The target is an acyl carrier protein from Alphaproteobacteria, possibly a single domain of it.

Target sequence: MENRIRDILSKVGRLPVPVGGIGIDDDLYDAGLSSLASVNVMLAIEQAFDIEFPDQLLTRRSFQTIRSLTGVVDALKSSAVSS

Starting binder sequence: NFLSEGEIESREIAERFVEDAINSAERFFKAAKKLAKNGEIEEAIFDLAELLEDLGVLAYFVERRRVKKKELINRLKEIQEEVQEFYLFLVKLA

A model of the two together, with the target as the first chain:
């Protein structure tokens, strides 16, 4: 899961540094993720994992680190499968 | 069409997500205009092209989620038009 999230960030995140140099707990916004780019990341994740972010999770906190983003996606993927 | 408290809060969160993205786009546009003013025309064109792509994705999201706040819809349309106009102007100069 983490590697797929990192791949998406590298492709659409508009990050000024290689994603491989970003630790799992590093603040993505400090690393250069913009609020505009986070929309691209969110929609790319929805398409890649066949999920939909509920409005409540469209928050800075959800996109704050690779760990938080991976955790949100894991939770949403698990809910979609059990339905 | 009355919304529950949870639905109102969720809508406001999604609207803030869009508003933050628009604010970000406005900052990028300002930075690209500064590049052009400083003679960095090719870099400004590249940055504006990326911004146009990202604004298109944002517009798609707004339509798909049926974001209804007219202020945000109008701001988005406005910045898309301004960025496209400036982009095309610079491309003609290059």
């Amino acid at each position: 899961m983490e590697n797929r999230i990192r791949d998406i960030l590298s492709k659409v995140g508009r990050l000024p540094v290689p994603v491989g140099g970003i630790g799992i707990d590093d603040d993505l916004y400090d690393a250069g993720l913009s609020s505009l780019a986070s929309v691209n990341v969110m929609l790319a994740i929805e398409q890649a994992f066949d999920i939909e972010f509920p409005d409540q999770l469209l928050t800075r906190r959800s996109f704050q680190t690779i760990r938080s983003l991976t955790g949100v996606v894991d939770a949403l993927k698990s809910s979609a499968v059990s339905s | 069409n009355f919304l529950s408290e949870g639905e109102i809060e969720s809508r406001e969160i999604a609207e803030r997500f869009v508003e933050d993205a628009i604010n970000s786009a406005e900052r990028f546009f300002k930075a690209a205009k500064k590049l052009a003013k400083n003679g960095e025309i090719e870099e400004a064109i590249f940055d504006l092209a990326e911004l146009l792509e990202d604004l298109g994705v944002l517009a798609y999201f707004v339509e798909r989620r049926r974001v209804k706040k007219k202020e945000l819809i109008n701001r988005l349309k406005e910045i898309q038009e301004e960025v496209q106009e400036f982009y095309l102007f610079l491309v003609k100069l290059a």

All structures and binding outcomes described here are computed predictions, not experimental measurements.

## Mutant 1

With D20F in binder helix 1 and E50W in helix 2, predicted affinity decreases relative to the starting design, which remains the incumbent. Tryptophan still lies against target R14 but cannot form the glutamate's salt bridge, a plausible cost. Position 20 only grazes target S35 with either side chain.

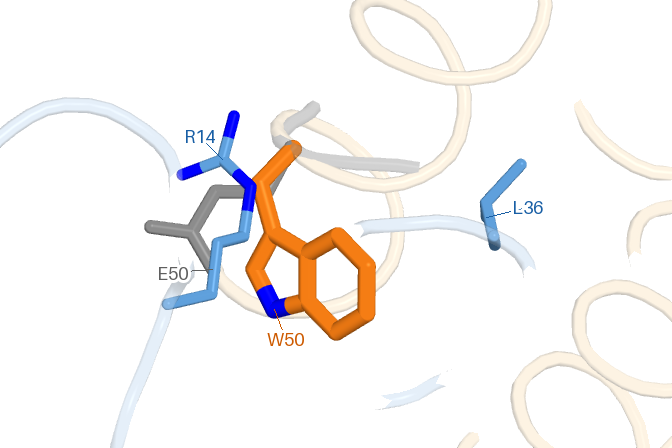
Binder mutation E50W near target R14 and L36, with the old side chain gray, the new one orange and target residues blue. The close-ups each come from a single predicted structure, whose polar contacts are dashed; only those that persist from model to model count as bonds in the text.

## Mutant 2

The combination of F28N (helix 1) and L58F (helix 2) ranks lower than the incumbent. The small, polar asparagine gives up the phenylalanine's packing against target S34 and L36. Binder position 58 still meets target L36 and V39, though a bulkier ring may fit there less well.

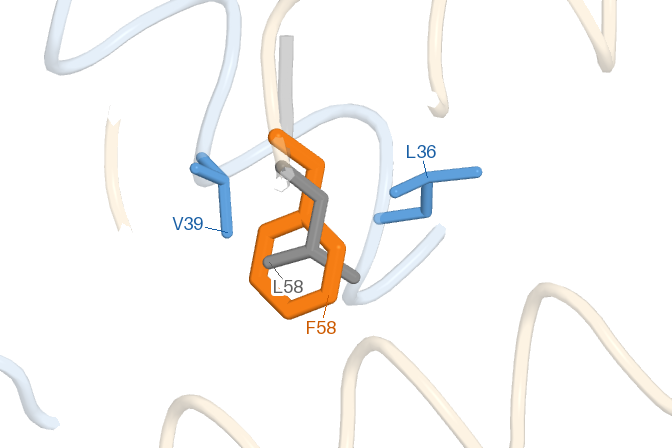
Binder mutation L58F beside target L36 and V39.

## Mutant 3

F17L in helix 1, with D54N and R65H in helix 2, is predicted to be severely damaging. Leucine no longer reaches target F63. Asparagine keeps the hydrogen bond to target N40 but loses the salt bridge to R14. Histidine hydrogen-bonds to target E46, whereas arginine formed salt bridges with E46, E52 and D55. Weaker charge pairing probably contributes, although binder R66 now pairs with target E52.

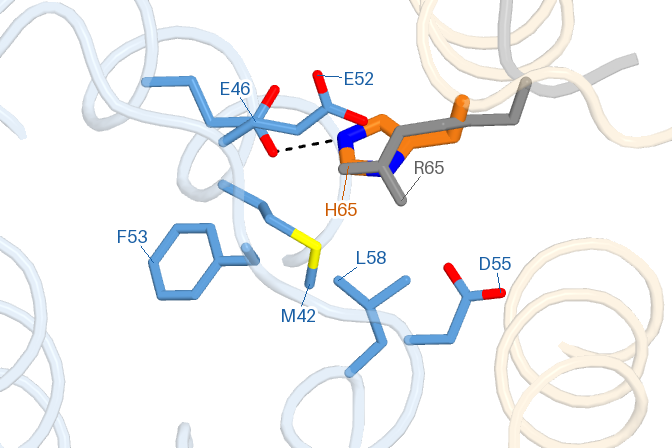
Binder mutation R65H among target M42, E46, E52, F53, D55 and L58.

## Mutant 4

S10M and F17Y, both in helix 1, are predicted to be tolerated, ranking about level with the incumbent, which is retained. Methionine packs against target Q56, as serine did. Tyrosine preserves the ring's contacts with target V39, M42, L58 and F63 and adds hydrogen bonds to S38 and the nearby backbone, without evident net benefit.

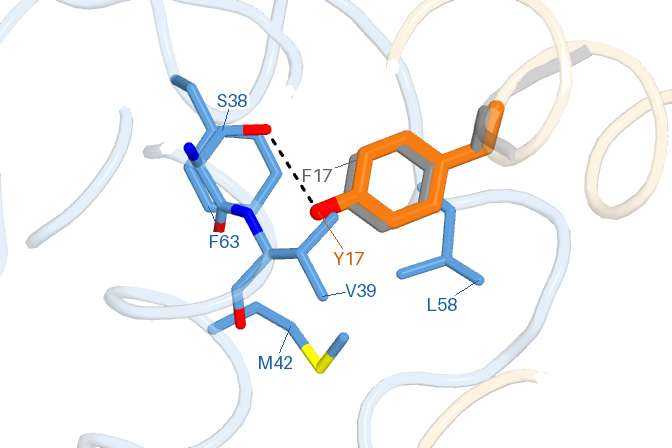
Binder mutation F17Y among target S38, V39, M42, L58 and F63.

## Mutant 5

Combining I13D, F17Y and A25I in helix 1 lowers predicted affinity sharply. The complex cannot be modelled reliably, so the new contacts are unknown. Since F17Y was tolerated in mutant 4, suspicion falls on the others: a charge replaces the isoleucine that packed against target Q56, and bulk is added next to target L36.

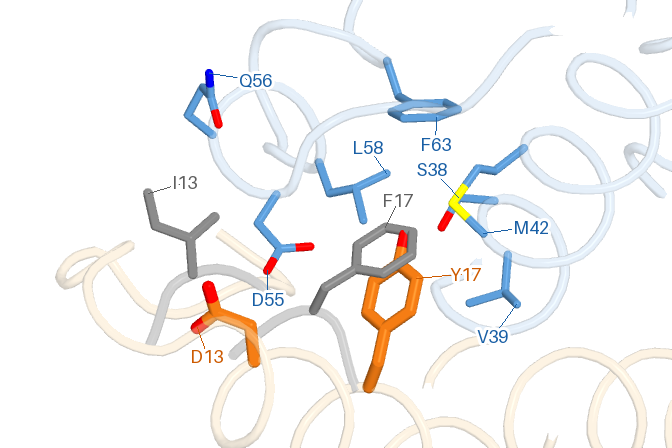
Binder mutations F17Y and I13D with target S38, V39, M42, D55, Q56, L58 and F63.

## Mutant 6

A mutant carrying A14D and D20N (helix 1) with D54Q (helix 2) ranks far lower. Again no reliable binding arrangement emerges. Judging from the incumbent, A14D would put a negative charge against target D55, and D54Q would remove one that pairs with target R14.

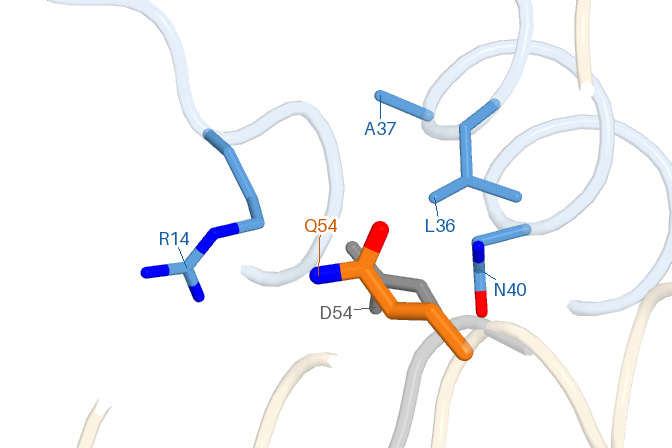
Binder mutation D54Q with target R14, L36, A37 and N40.

## Mutant 7

With D20W in helix 1 and D54S in helix 2, the binder is predicted to bind much worse. Tryptophan finds a new contact with target R60. Serine still touches target L36 but loses both the R14 salt bridge and the N40 hydrogen bond, which suggests that these polar links matter.

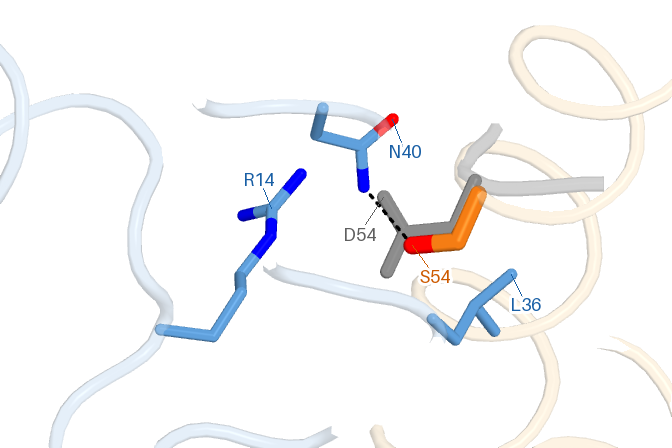
Binder mutation D54S near target R14, L36 and N40.

## Mutant 8

N1S, in the N-terminal loop, together with N23D in helix 1 is predicted to be advantageous, and this mutant becomes the incumbent. Neither position contacts the target consistently before or after mutation, so the contacts do not explain the gain.

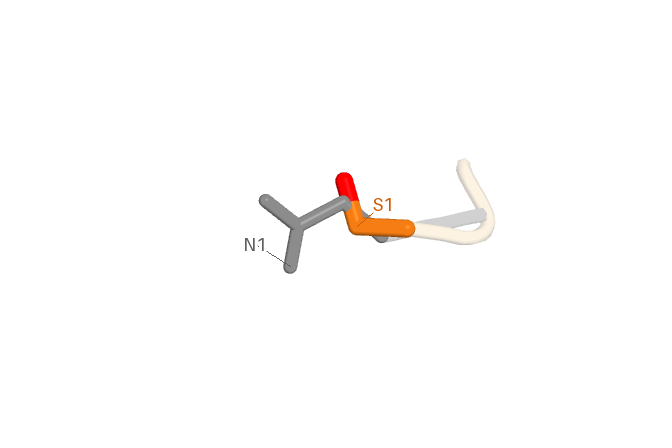
Binder mutation N1S, with no target residue close enough to draw.

## Mutant 9

F17L and S24D (helix 1) plus L51K (helix 2) rank far below the new incumbent. Leucine 17 loses target M42 and F63. Aspartate 24 trades serine's packing on target S35 and L36 for hydrogen bonds to their backbone. Lysine 51, replacing a leucine that only brushed target L36, brings a positive charge near target R14 and probably repels it.

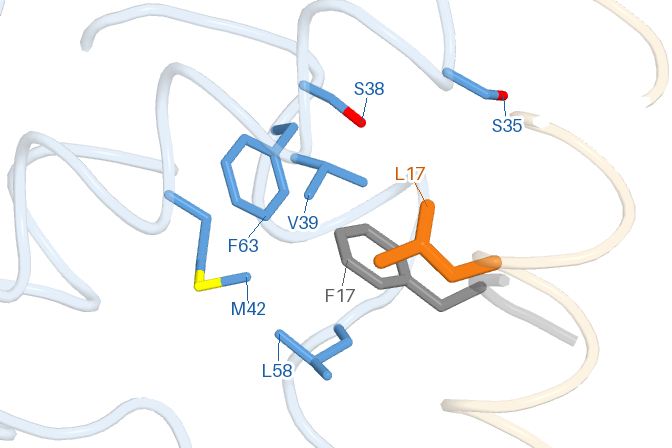
Binder mutation F17L among target S35, S38, V39, M42, L58 and F63.

## Mutant 10

For F17W and D20P in helix 1 with E50D in helix 2, predicted affinity is much lower. Tryptophan loses target M42, although it gains S38 and a hydrogen bond to the target L58 backbone. Aspartate 50 preserves the salt bridge to target R14. Proline may distort helix 1, consistent with binder A14 losing contact with target D55 and binder S24 with target S35.

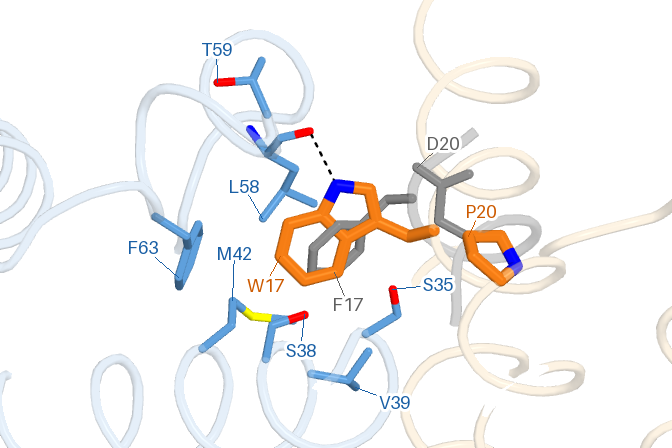
Binder mutations F17W and D20P with target S35, S38, V39, M42, L58, T59 and F63.

## Mutant 11

The helix 1 pair A14E and A21T is predicted to be strongly damaging. Where alanine 14 packed against target D55, glutamate now sets like charges together. Threonine 21 extends alanine's contact with target L36 to S35 and V39, bringing a hydroxyl to a largely nonpolar surface. Binder F17 also loses target M42.

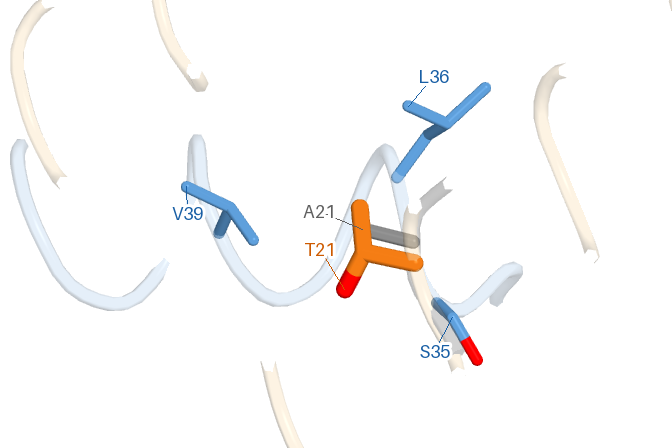
Binder mutation A21T beside target S35, L36 and V39.

## Mutant 12

Predicted affinity decreases steeply with S24E (helix 1), L58F and F61L (both helix 2). Glutamate 24 adds a contact with target S34, but nonpolar packing thins. Phenylalanine 58 loses target L36, and leucine 61 keeps target M42 and L43 while losing target V39 and L58. This erosion may underlie the decline.

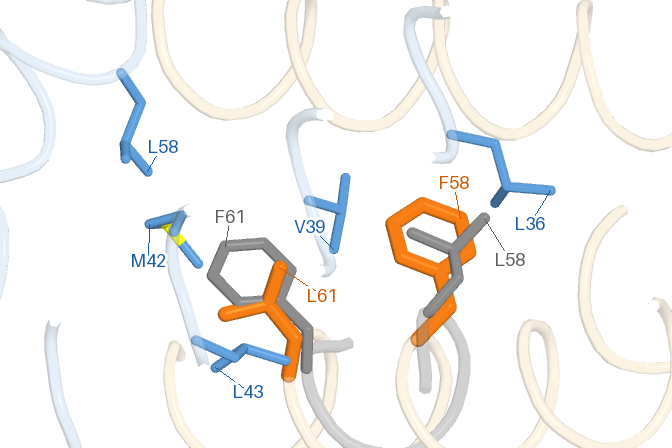
Binder mutations F61L and L58F with target L36, V39, M42, L43 and L58.

## Mutant 13

A21G in helix 1, with E50N and L58I in helix 2, ranks much lower. Glycine nearly abandons alanine's contact with target L36 and may loosen the helix, while neutral asparagine forfeits the salt bridge to target R14. Isoleucine retains leucine's partners, target L36 and V39, though binder F61 loses V39.

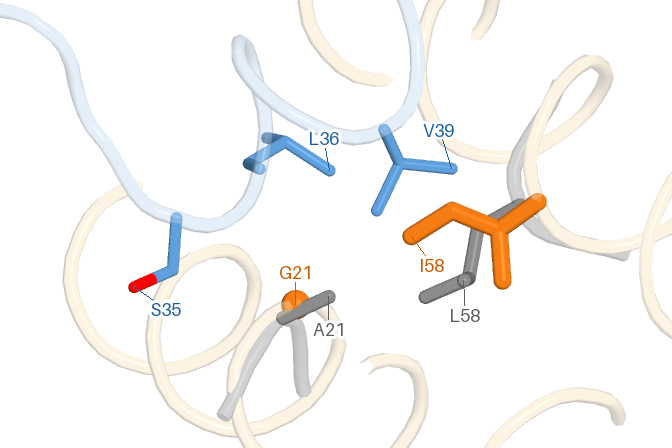
Binder mutations L58I and A21G near target S35, L36 and V39.

## Mutant 14

A14K, A21V and F28I, all in helix 1, leave predicted affinity about unchanged, and the incumbent stays. Lysine forms a salt bridge with target D55, valine packs against target S35, L36 and V39, and isoleucine keeps L36 but loses S34. Mutant 11 changed the same contacts at position 21 and fared far worse, suggesting that the charge at 14, the polarity at 21, or both matter.

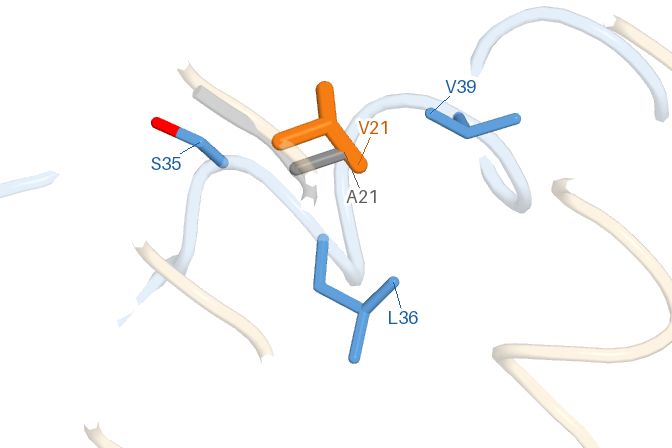
Binder mutation A21V beside target S35, L36 and V39.

## Mutant 15

With S10A and F28L in helix 1 and F61I in helix 2, predicted affinity increases, and this mutant replaces the incumbent. Position 10 remains marginal to target D55 and Q56, and leucine 28 only skims target L36, so a ring there appears dispensable. Isoleucine 61 holds target V39, M42 and L43, unlike the leucine of mutant 12, which missed V39. It releases target L58, which binder R65 now contacts. No single mutation can be credited.

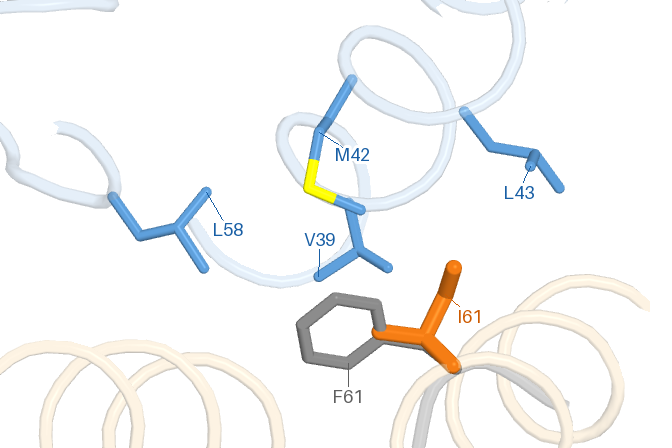
Binder mutation F61I among target V39, M42, L43 and L58.

## Mutant 16

Adding A21I (helix 1) and D54T (helix 2) gives a binder predicted to bind far worse. Threonine keeps contact with target L36 and N40 but not the R14 salt bridge. Isoleucine reaches beyond target L36 to V39, which binder F17 loses, so it may crowd a position that accepted valine.

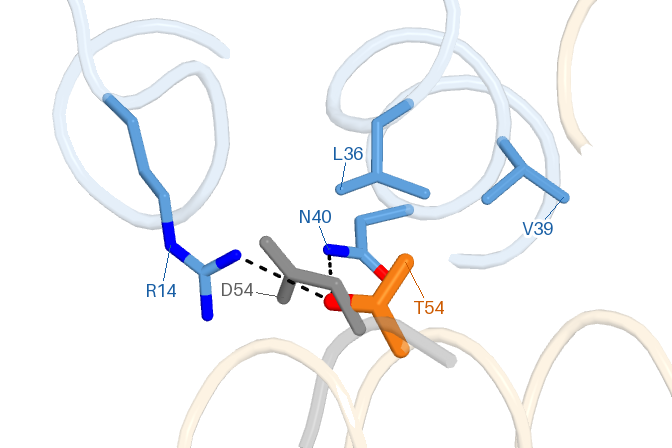
Binder mutation D54T near target R14, L36, V39 and N40.

## Mutant 17

A10L and I13V in helix 1, with E53K in helix 2, rank lower than the incumbent. Leucine gains packing against target Q56, and valine preserves isoleucine's contact there. Lysine replaces a salt bridge to target R14 with a like-charge approach, the likeliest cause, although binder F17 also loses target M42.

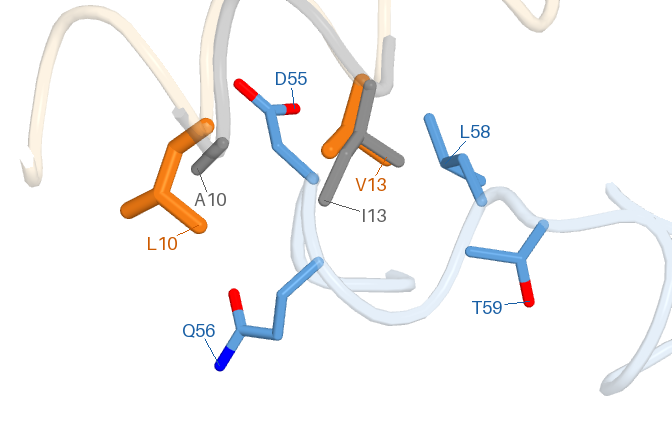
Binder mutations I13V and A10L near target D55, Q56, L58 and T59.

## Final design and target preferences

The best design is mutant 15, which carries N1S, S10A, N23D, F28L and F61I and is predicted to bind better than the starting design.

Final sequence: SFLSEGEIEAREIAERFVEDAIDSAERLFKAAKKLAKNGEIEEAIFDLAELLEDLGVLAYIVERRRVKKKELINRLKEIQEEVQEFYLFLVKLA

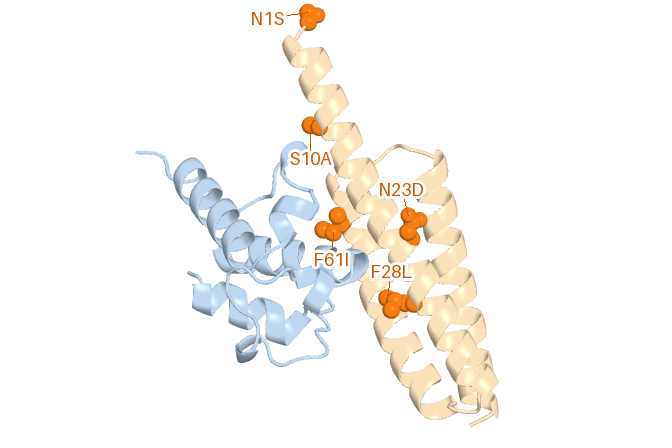
The final complex, with the target pale blue, the binder pale orange and side chains that differ from the start as orange spheres.

The predictions favor a nonpolar core flanked by complementary charges, though these preferences are inferred from mutations made in groups. In the core, binder position 17 suits phenylalanine or tyrosine against target V39, M42, L58 and F63. Binder L58 covers target L36 and V39, and binder I61 covers target V39, M42 and L43. Position 21 suits a small nonpolar residue, alanine or valine, and position 24 a serine beside target S35 and L36.

On one flank, target R14 favors acidic binder residues at 50, 53 and 54. Aspartate 54 also hydrogen-bonds to target N40, and every mutant replacing it ranks far lower. On the other flank, binder R64 pairs with target E46, and binder R65 with target E46, E52 and D55.

The predictions argue against positive charge near target R14, acids at binder positions 13, 14 and 24, leucine or tryptophan at 17, phenylalanine at 58, and proline or glycine in the middle of helix 1.